Target, a cyclic nucleotide-binding domain-containing protein from Synechococcales (possibly one domain of it): MDIGSSASPTYAAGEKVYAEGDRVMGLYFMIAGKADASLLDGSGNRRIAYSLSKGDCFGEISLFNDRPSPVAIHATEDLEVILIIPEAAKELVERRPSIARELGLTIEARTRMVDELRQTSNLEF

Starting design, a 90-residue minibinder: MSKIEELKEKALDMFEDLFDKGEELSDEEYVEEVKRKMKKLASELKSETDDEDELREFKKWLGSYGIFALIVSGFSEEMQENLIEEFRRR

A model of the two together, with the target as the first chain:
């Protein structure tokens, strides 16, 4: 019985999972591979904001702020993820305060990395 | 409240109960209990509706919620895959 054809999507090395400005399909959990989160800085150069490996999640900033993604995600090694649909992710986080807190700390830290990268590029020569 | 909304509430309550009791169960026992209860809920909806899209969407949500619950509770990748495979099997 099939719960969804996209429950465990895979991406080849170099493949883009989603772009800056996309609304994400849900919360992605990495079970294999590596990925980078990147954005165009104020000078138009692509900068890596943070790197991702097995056990990390992504899509959380966009999903829980209900805003377009501030970063693009690219697989840097063949990537395998579990995709948690928005409704399920939001309901579990709402019911589990300890998980909400952990995710909130991650969102805060990653948002800071993105913002600092944008601010640093504005000071370039 | 629609039947889907009722069954979603049952599922949410079920996972709250399992989280409370999961500390007393082995990982294998917990995953098997989750799978059993998810199948029961899906069968209950199937008996109440002809709408295959409705049933498919409920199973998608239910599977996604259950998988996320295992992830955040620190179950191994093997147990996560076990649940995924059960709800993807053809």
């Amino acid at each position: 019985m099939d719960i969804g054809s996209s429950a465990s999507p895979t991406y080849a090395a170099g493949e883009k999972v989603y772009a800056e400005g996309d609304r994400v399909m849900g919360l992605y959990f990495m079970i294999a591979g590596k990925a980078d989160a990147s954005l165009l800085d104020g000078s138009g150069n692509r900068r890596i904001a943070y790197s991702l490996s097995k056990g990390d999640c992504f899509g959380e900033i966009s999903l829980f702020n209900d805003r377009p993604s501030p970063v693009a995600i690219h697989a840097t090694e063949d990537l395998e993820v579990i995709l948690i649909i928005p409704e399920a992710a939001k309901e579990l986080v709402e019911r589990r305060p300890s998980i909400a807190r952990e995710l909130g700390l991650t969102i805060e830290a990653r948002t800071r990395m993105v913002d600092e990268l944008r601010q640093t590029s504005n000071l370039e020569f | 409240m629609s039947k889907i909304e009722e069954l979603k509430e049952k599922a949410l309550d079920m996972f709250e109960d399992l989280f409370d009791k999961g500390e007393e169960l082995s990982d294998e026992e917990y995953v098997e209990e989750v799978k059993r209860k998810m199948k029961k809920l899906a069968s209950e909806l199937k008996s109440e509706t002809d709408d295959e899209d409705e049933l498919r969407e409920f199973k998608k949500w239910l599977g996604s919620y259950g998988i996320f619950a295992l992830i955040v509770s620190g179950f191994s990748e093997e147990m996560q895959e076990n649940l995924i495979e059960e709800f993807r099997r053809r």

The site is a hydrophobic patch that includes target Phe29, Ile82, Ile84, Ala88 and Leu92, bordered by Lys54, Arg95 and Arg96. Binder helix 3 covers the patch, helix 1 faces the two arginines, and helix 4 reaches target Lys54 and the target's N-terminus. All structures here are computed, and every statement about binding is a prediction from a modeled interface, not a measurement. Each step makes swaps in the best binder so far, called the reference.

Step 1. What does p.Glu16Asp + p.Ala69Gln + p.Ser73Leu do?

Result: It is predicted to strengthen binding and becomes the reference. On binder helix 1, Glu16 pairs only with target Arg96, whereas the shorter Asp16 bridges both Arg95 and Arg96 and adds a backbone hydrogen bond to the latter. Binder Asp20 also gains a salt bridge to target Arg96, while binder Glu9 loses its own to Arg95. Binder positions 69 and 73 make little or no contact, so the aspartate plausibly helps, but its effect is not isolated.

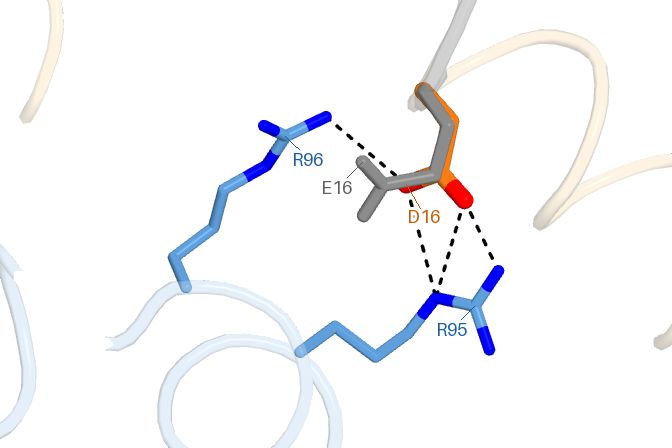
The p.Glu16Asp swap beside target Arg95 and Arg96, with the old side chain gray, the new one orange and target residues blue. In every panel, a dashed line is a polar contact in that particular model; some don't hold up in repeat predictions, and the text doesn't count them.

Step 2. How does p.Ser64Gly + p.Tyr65Arg + p.Phe68Tyr fare?

Result: It is far inferior by the score, and the binder sits differently. On helix 3, Gly64 loses the serine's hydrogen bond to the backbone of target Ile85. Binder Arg65 leaves target Ala88, Glu91 and Leu92 for Ile82, and binder Tyr68 lacks the phenylalanine's contacts with target Leu27, Ala89, Leu92 and Val93. Added charge and polarity probably suit this greasy patch poorly.

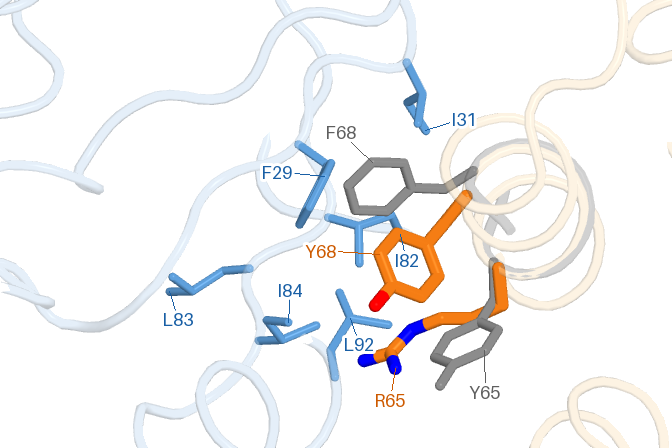
The p.Phe68Tyr and p.Tyr65Arg swaps near target Phe29, Ile82 and Leu92, with the old binder laid onto the new pose.

Step 3. What follows from p.Lys60Glu?

Result: The design is predicted to bind worse. Either side chain on helix 3 rests against target Ile85, but binder Asp16 loses its backbone hydrogen bond to target Arg96. The new negative charge may be unwelcome near target Asp2.

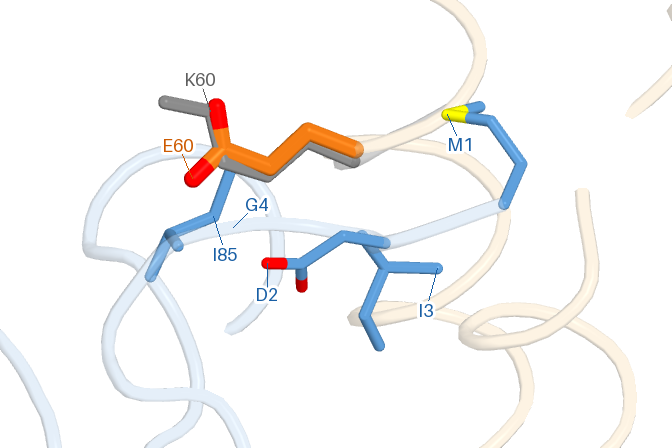
The p.Lys60Glu swap with target Asp2, Ile3 and Ile85.

Step 4. What happens with p.Ile84Trp?

Result: A much weaker binder is expected. Binder Ile84, on helix 4, lies against target Ile82, and with tryptophan there the binder cannot be placed reliably. The bulky indole probably does not fit the space.

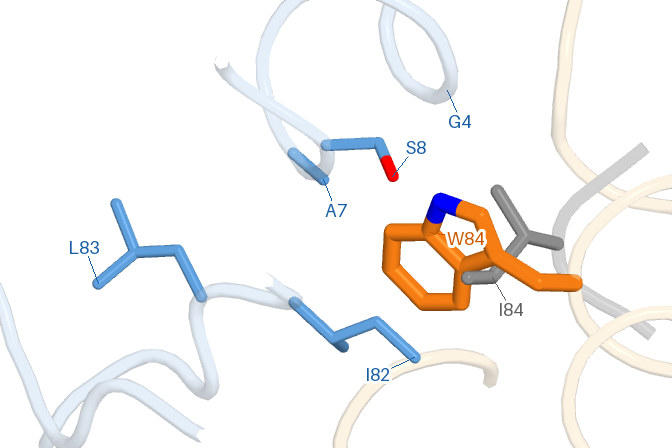
The p.Ile84Trp swap with target Gly4, Ser8 and Ile82.

Step 5. What about p.Phe19Tyr + p.Arg56Asn + p.Ile84Tyr?

Result: The set is predicted to be strongly deleterious, and no dependable arrangement emerges. In the reference, binder Phe19 leans on target Arg96 and binder Arg56 has no lasting partner. Given step 4, another large ring at binder position 84 is the likeliest cause.

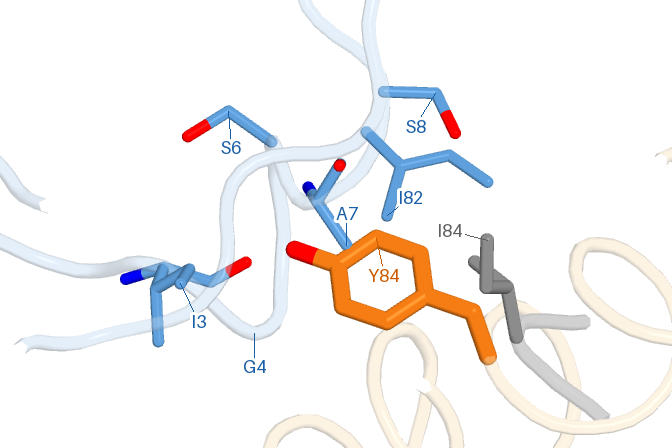
The p.Ile84Tyr swap, laid onto the earlier design's pose, near target Ile3, Gly4 and Ile82.

Step 6. What is the effect of p.Gln80Leu?

Result: The design is predicted to bind better, and the swap joins the reference. On helix 4, Gln80 touches target Ile82, while Leu80 reaches both Ile82 and Phe29. Replacing a polar amide with hydrocarbon probably extends the hydrophobic interface. Binder Ile71 also gains contact with target Ile84, and binder Ile84 and Arg88 settle against target Gly4.

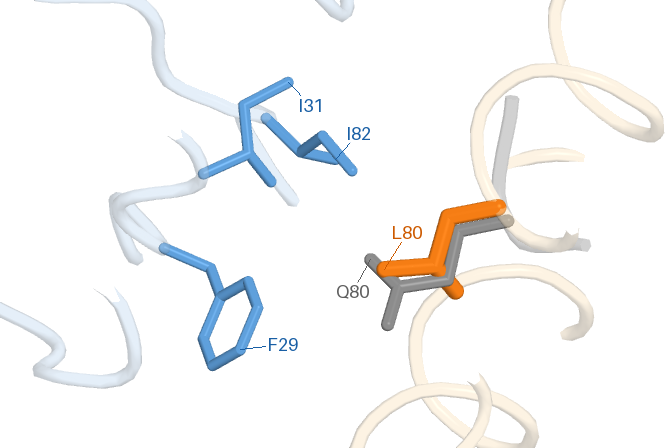
The p.Gln80Leu swap with target Phe29, Ile31 and Ile82.

Step 7. How does p.Tyr65Val + p.Glu77Asp + p.Arg90Asn compare?

Result: It is inferior by the score. The smaller binder Val65 keeps target Ala88 and Leu92 but no longer reaches Glu91. Binder Asp77 retains target Ile31 and the salt bridge to Lys54, and binder Asn90 gives up only a glancing touch on target Met1. Reduced coverage by valine may contribute.

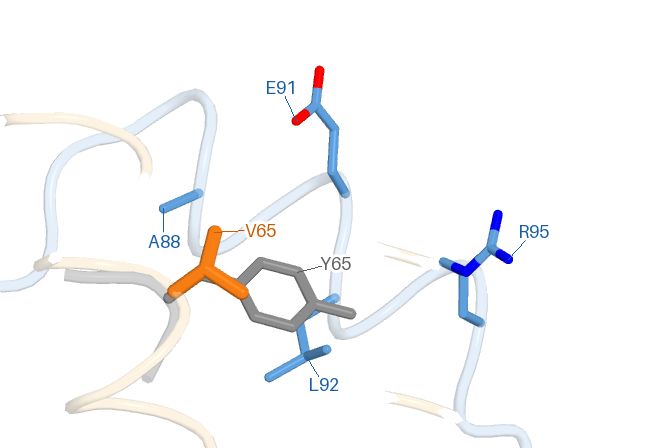
The p.Tyr65Val swap with target Ala88, Glu91 and Leu92.

Step 8. What does p.Phe19Tyr + p.Trp61Phe + p.Ile67Val do?

Result: It is predicted to be neutral, so the reference stays. Binder Tyr19 still meets target Arg96, binder Phe61 meets target Glu87 and Ala88, and binder Val67 meets target Ile82 and Ile84. These conservative swaps seem to preserve enough packing, although some is lost elsewhere.

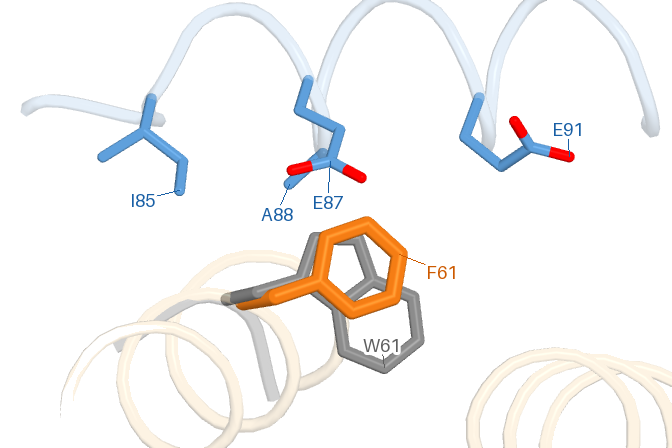
The p.Trp61Phe swap with target Glu87, Ala88 and Glu91.

Step 9. What comes of p.Asp20Glu + p.Trp61Phe + p.Glu77Asp?

Result: The set is predicted to weaken binding. Binder Glu20 loses the salt bridge to target Arg96, and binder Asp77 holds target Lys54 but slips off Ile31. Binder Phe61 keeps its partners, as in step 8, which suggests that the length of one or both acids matters even with charge unchanged.

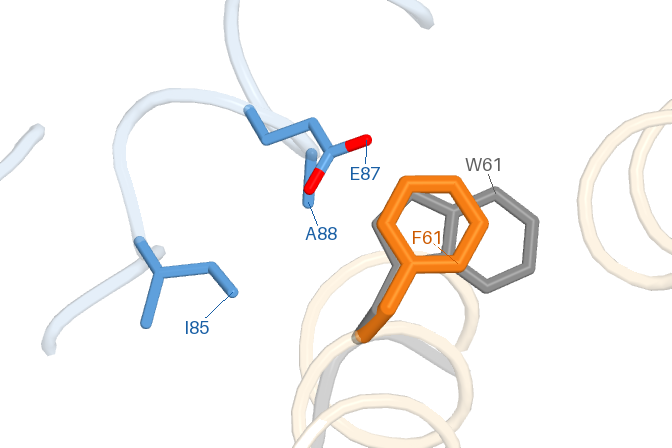
The p.Trp61Phe swap with target Ile85, Glu87 and Ala88.

Step 10. How does p.Phe15Ala fare?

Result: The design is predicted to bind far worse, with no reliable placement on the target. Binder Phe15, on helix 1, has no persistent target contact, so contacts do not explain this. Its ring may support the binder's own fold.

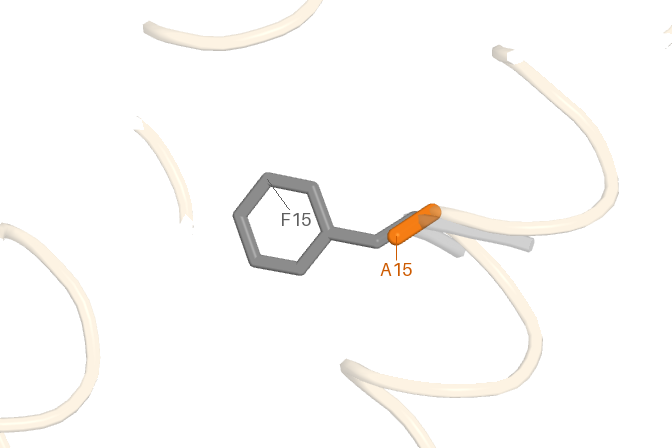
The p.Phe15Ala swap, with no target residue close enough to draw.

Step 11. What happens with p.Trp61Phe + p.Tyr65Val + p.Glu77Asp?

Result: It is far inferior by the score. Binder Val65 loses target Glu91, and binder Asp77 loses target Ile31. Binder Phe61 picks up target Ile85, but binder Lys60 and Ser64 stop packing against it. Shrinking two aromatics a turn apart on helix 3 may cost more than shrinking either one, though the accompanying swaps blur the comparison.

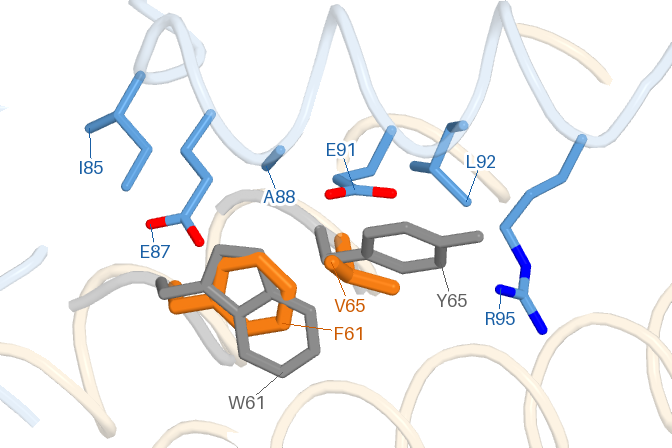
The p.Trp61Phe and p.Tyr65Val swaps with target Ile85, Ala88, Glu91 and Leu92.

Step 12. What about p.Glu57Asn + p.Gly63Ala + p.Arg88Lys?

Result: Predicted binding is about the same, and the swaps are not kept. Binder positions 57 and 63, on helix 3, have no regular target partner before or after. Binder Lys88 loses the arginine's contact with target Gly4, which appears dispensable.

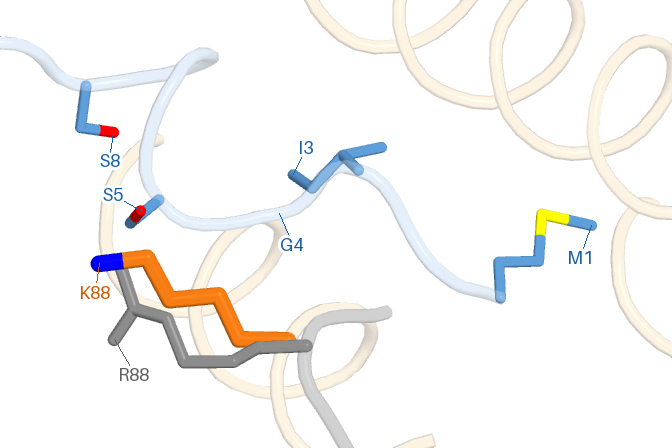
The p.Arg88Lys swap with target Ile3, Gly4 and Ser5.

Step 13. What is the effect of p.Arg56Gln?

Result: The swap is predicted to be neutral and is not retained. Neither side chain at this helix 3 position engages the target steadily, so its charge probably matters little.

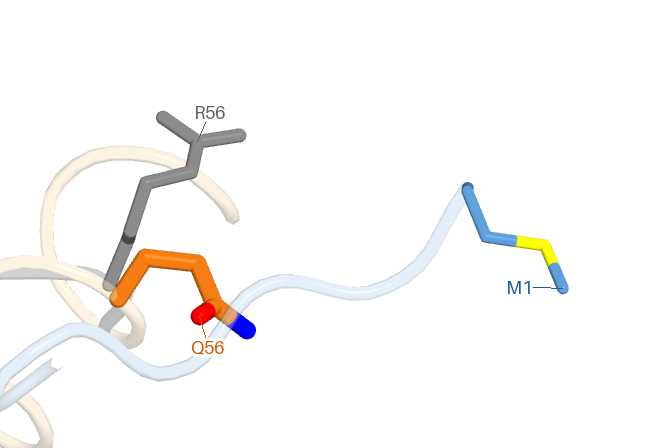
The p.Arg56Gln swap with target Met1.

Step 14. How does p.Arg90Lys compare?

Result: It is about level by the score, leaving the reference unchanged. The binder's last residue stops grazing target Met1, and binder Phe87 makes contact there instead. This end of the chain seems peripheral.

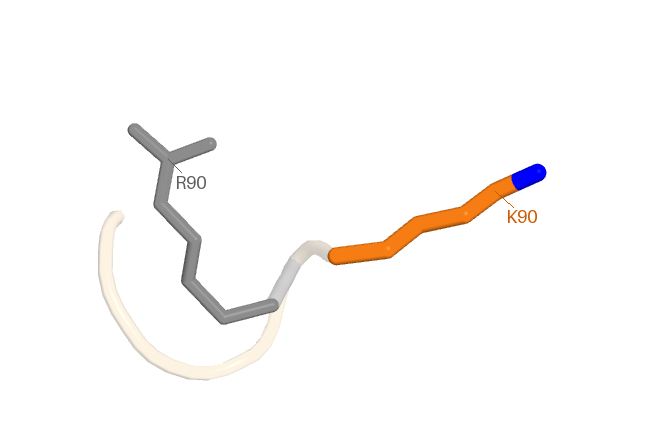
The p.Arg90Lys swap, with no target residue near enough to show.

Step 15. What does p.Tyr65Met do?

Result: It is predicted to weaken binding greatly. Binder Met65 still touches target Ala88, Glu91 and Leu92, so its partners alone do not explain the drop. A flexible chain may cover that helix less well than a broad, rigid ring. Target Arg96 also trades its salt bridge with binder Asp20 for hydrogen bonds with binder Phe15 and Gln69.

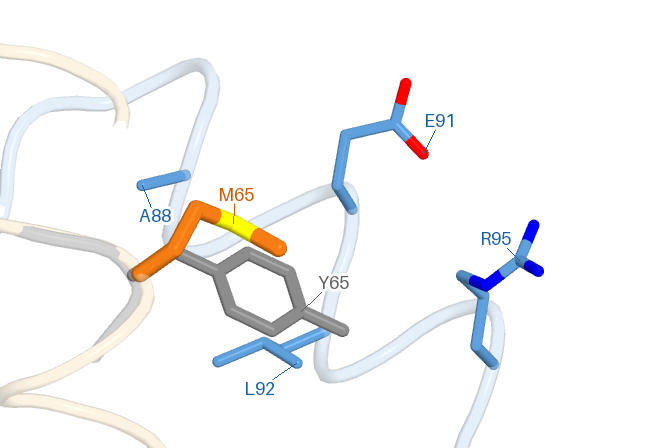
The p.Tyr65Met swap with target Ala88, Glu91, Leu92 and Arg95.

Step 16. What follows from p.Phe19Tyr + p.Lys59Arg + p.Lys60Ala?

Result: A binder of similar strength is expected, and the reference stands. Binder Tyr19 stays on target Arg96, binder Arg59 leaves target Met1, and binder Ala60 only brushes target Ile85. This suggests that step 3 reflects the added acid more than the missing lysine. Binder Asp20 again loses its salt bridge, so that loss alone is unlikely to explain steps 9 and 15.

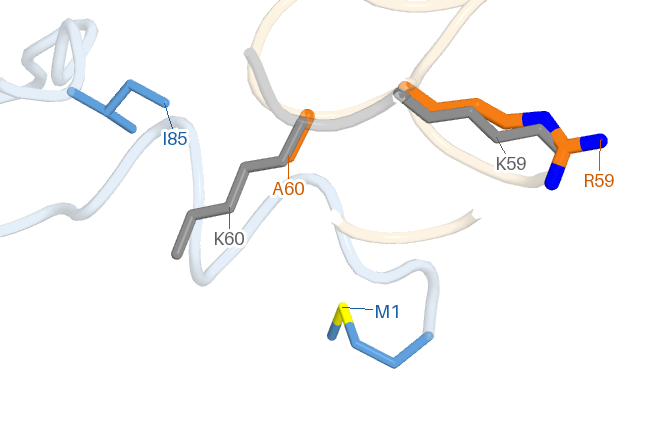
The p.Lys60Ala and p.Lys59Arg swaps with target Met1 and Ile85.

Step 17. How does p.Arg88Lys fare alone?

Result: It is predicted to be neutral and is not carried forward. On helix 4, the side chain shifts from target Gly4 to Ile3, and binder Ile84 also leaves target Gly4. As in step 12, this edge seems to accept either basic residue.

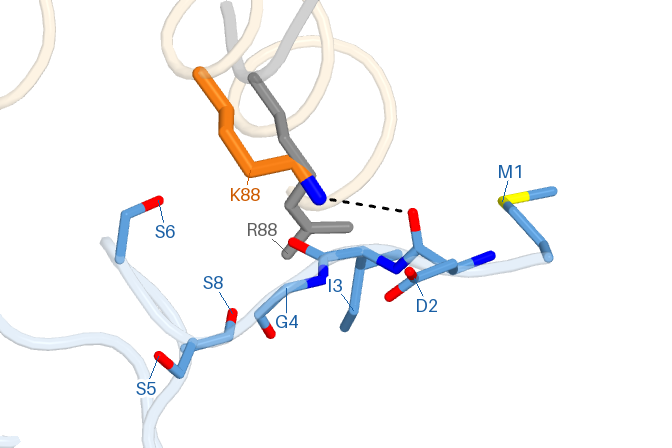
The p.Arg88Lys swap with target Asp2, Ile3 and Gly4.

The best design overall carries p.Glu16Asp + p.Ala69Gln + p.Ser73Leu + p.Gln80Leu. It is predicted to bind better than the start, and its interface is modeled with confidence.

Final design: MSKIEELKEKALDMFDDLFDKGEELSDEEYVEEVKRKMKKLASELKSETDDEDELREFKKWLGSYGIFQLIVLGFSEEMLENLIEEFRRR

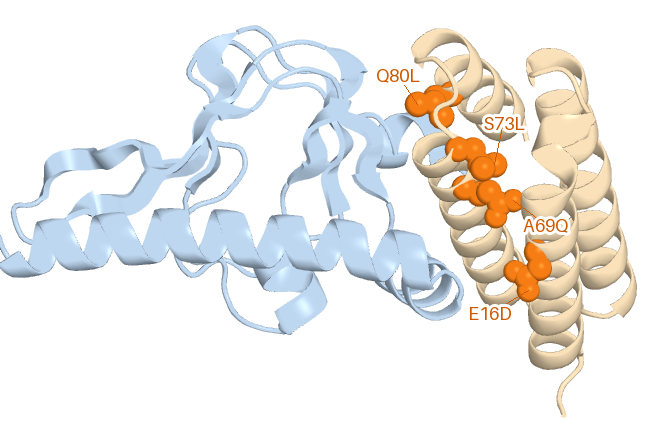
The whole final complex, with the target pale blue, the binder pale orange and side chains that differ from the start as orange spheres.

For this target, the predictions favor a hydrophobic center with acidic edges. On binder helix 3, Tyr65 covers target Ala88, Glu91 and Leu92, while binder Ile67, Phe68, Ile71 and Val72 fill the patch and Ser64 hydrogen-bonds to the target backbone. On binder helix 4, they favor medium aliphatic side chains, Leu80 and Ile84, against target Ile82. At the edges, the best model pairs binder Asp16 with target Arg95 and Arg96, and binder Glu77 with target Lys54, although neither is tested alone. Binder Phe15 is favored despite lacking a steady target contact, whereas binder positions 56, 88 and 90 tolerate some change.

The predictions argue against large rings at binder position 84, an acid at 60, alanine at 15, replacing the tyrosine at 65 and, less certainly, shortening Glu77 or adding polar groups over the hydrophobic patch.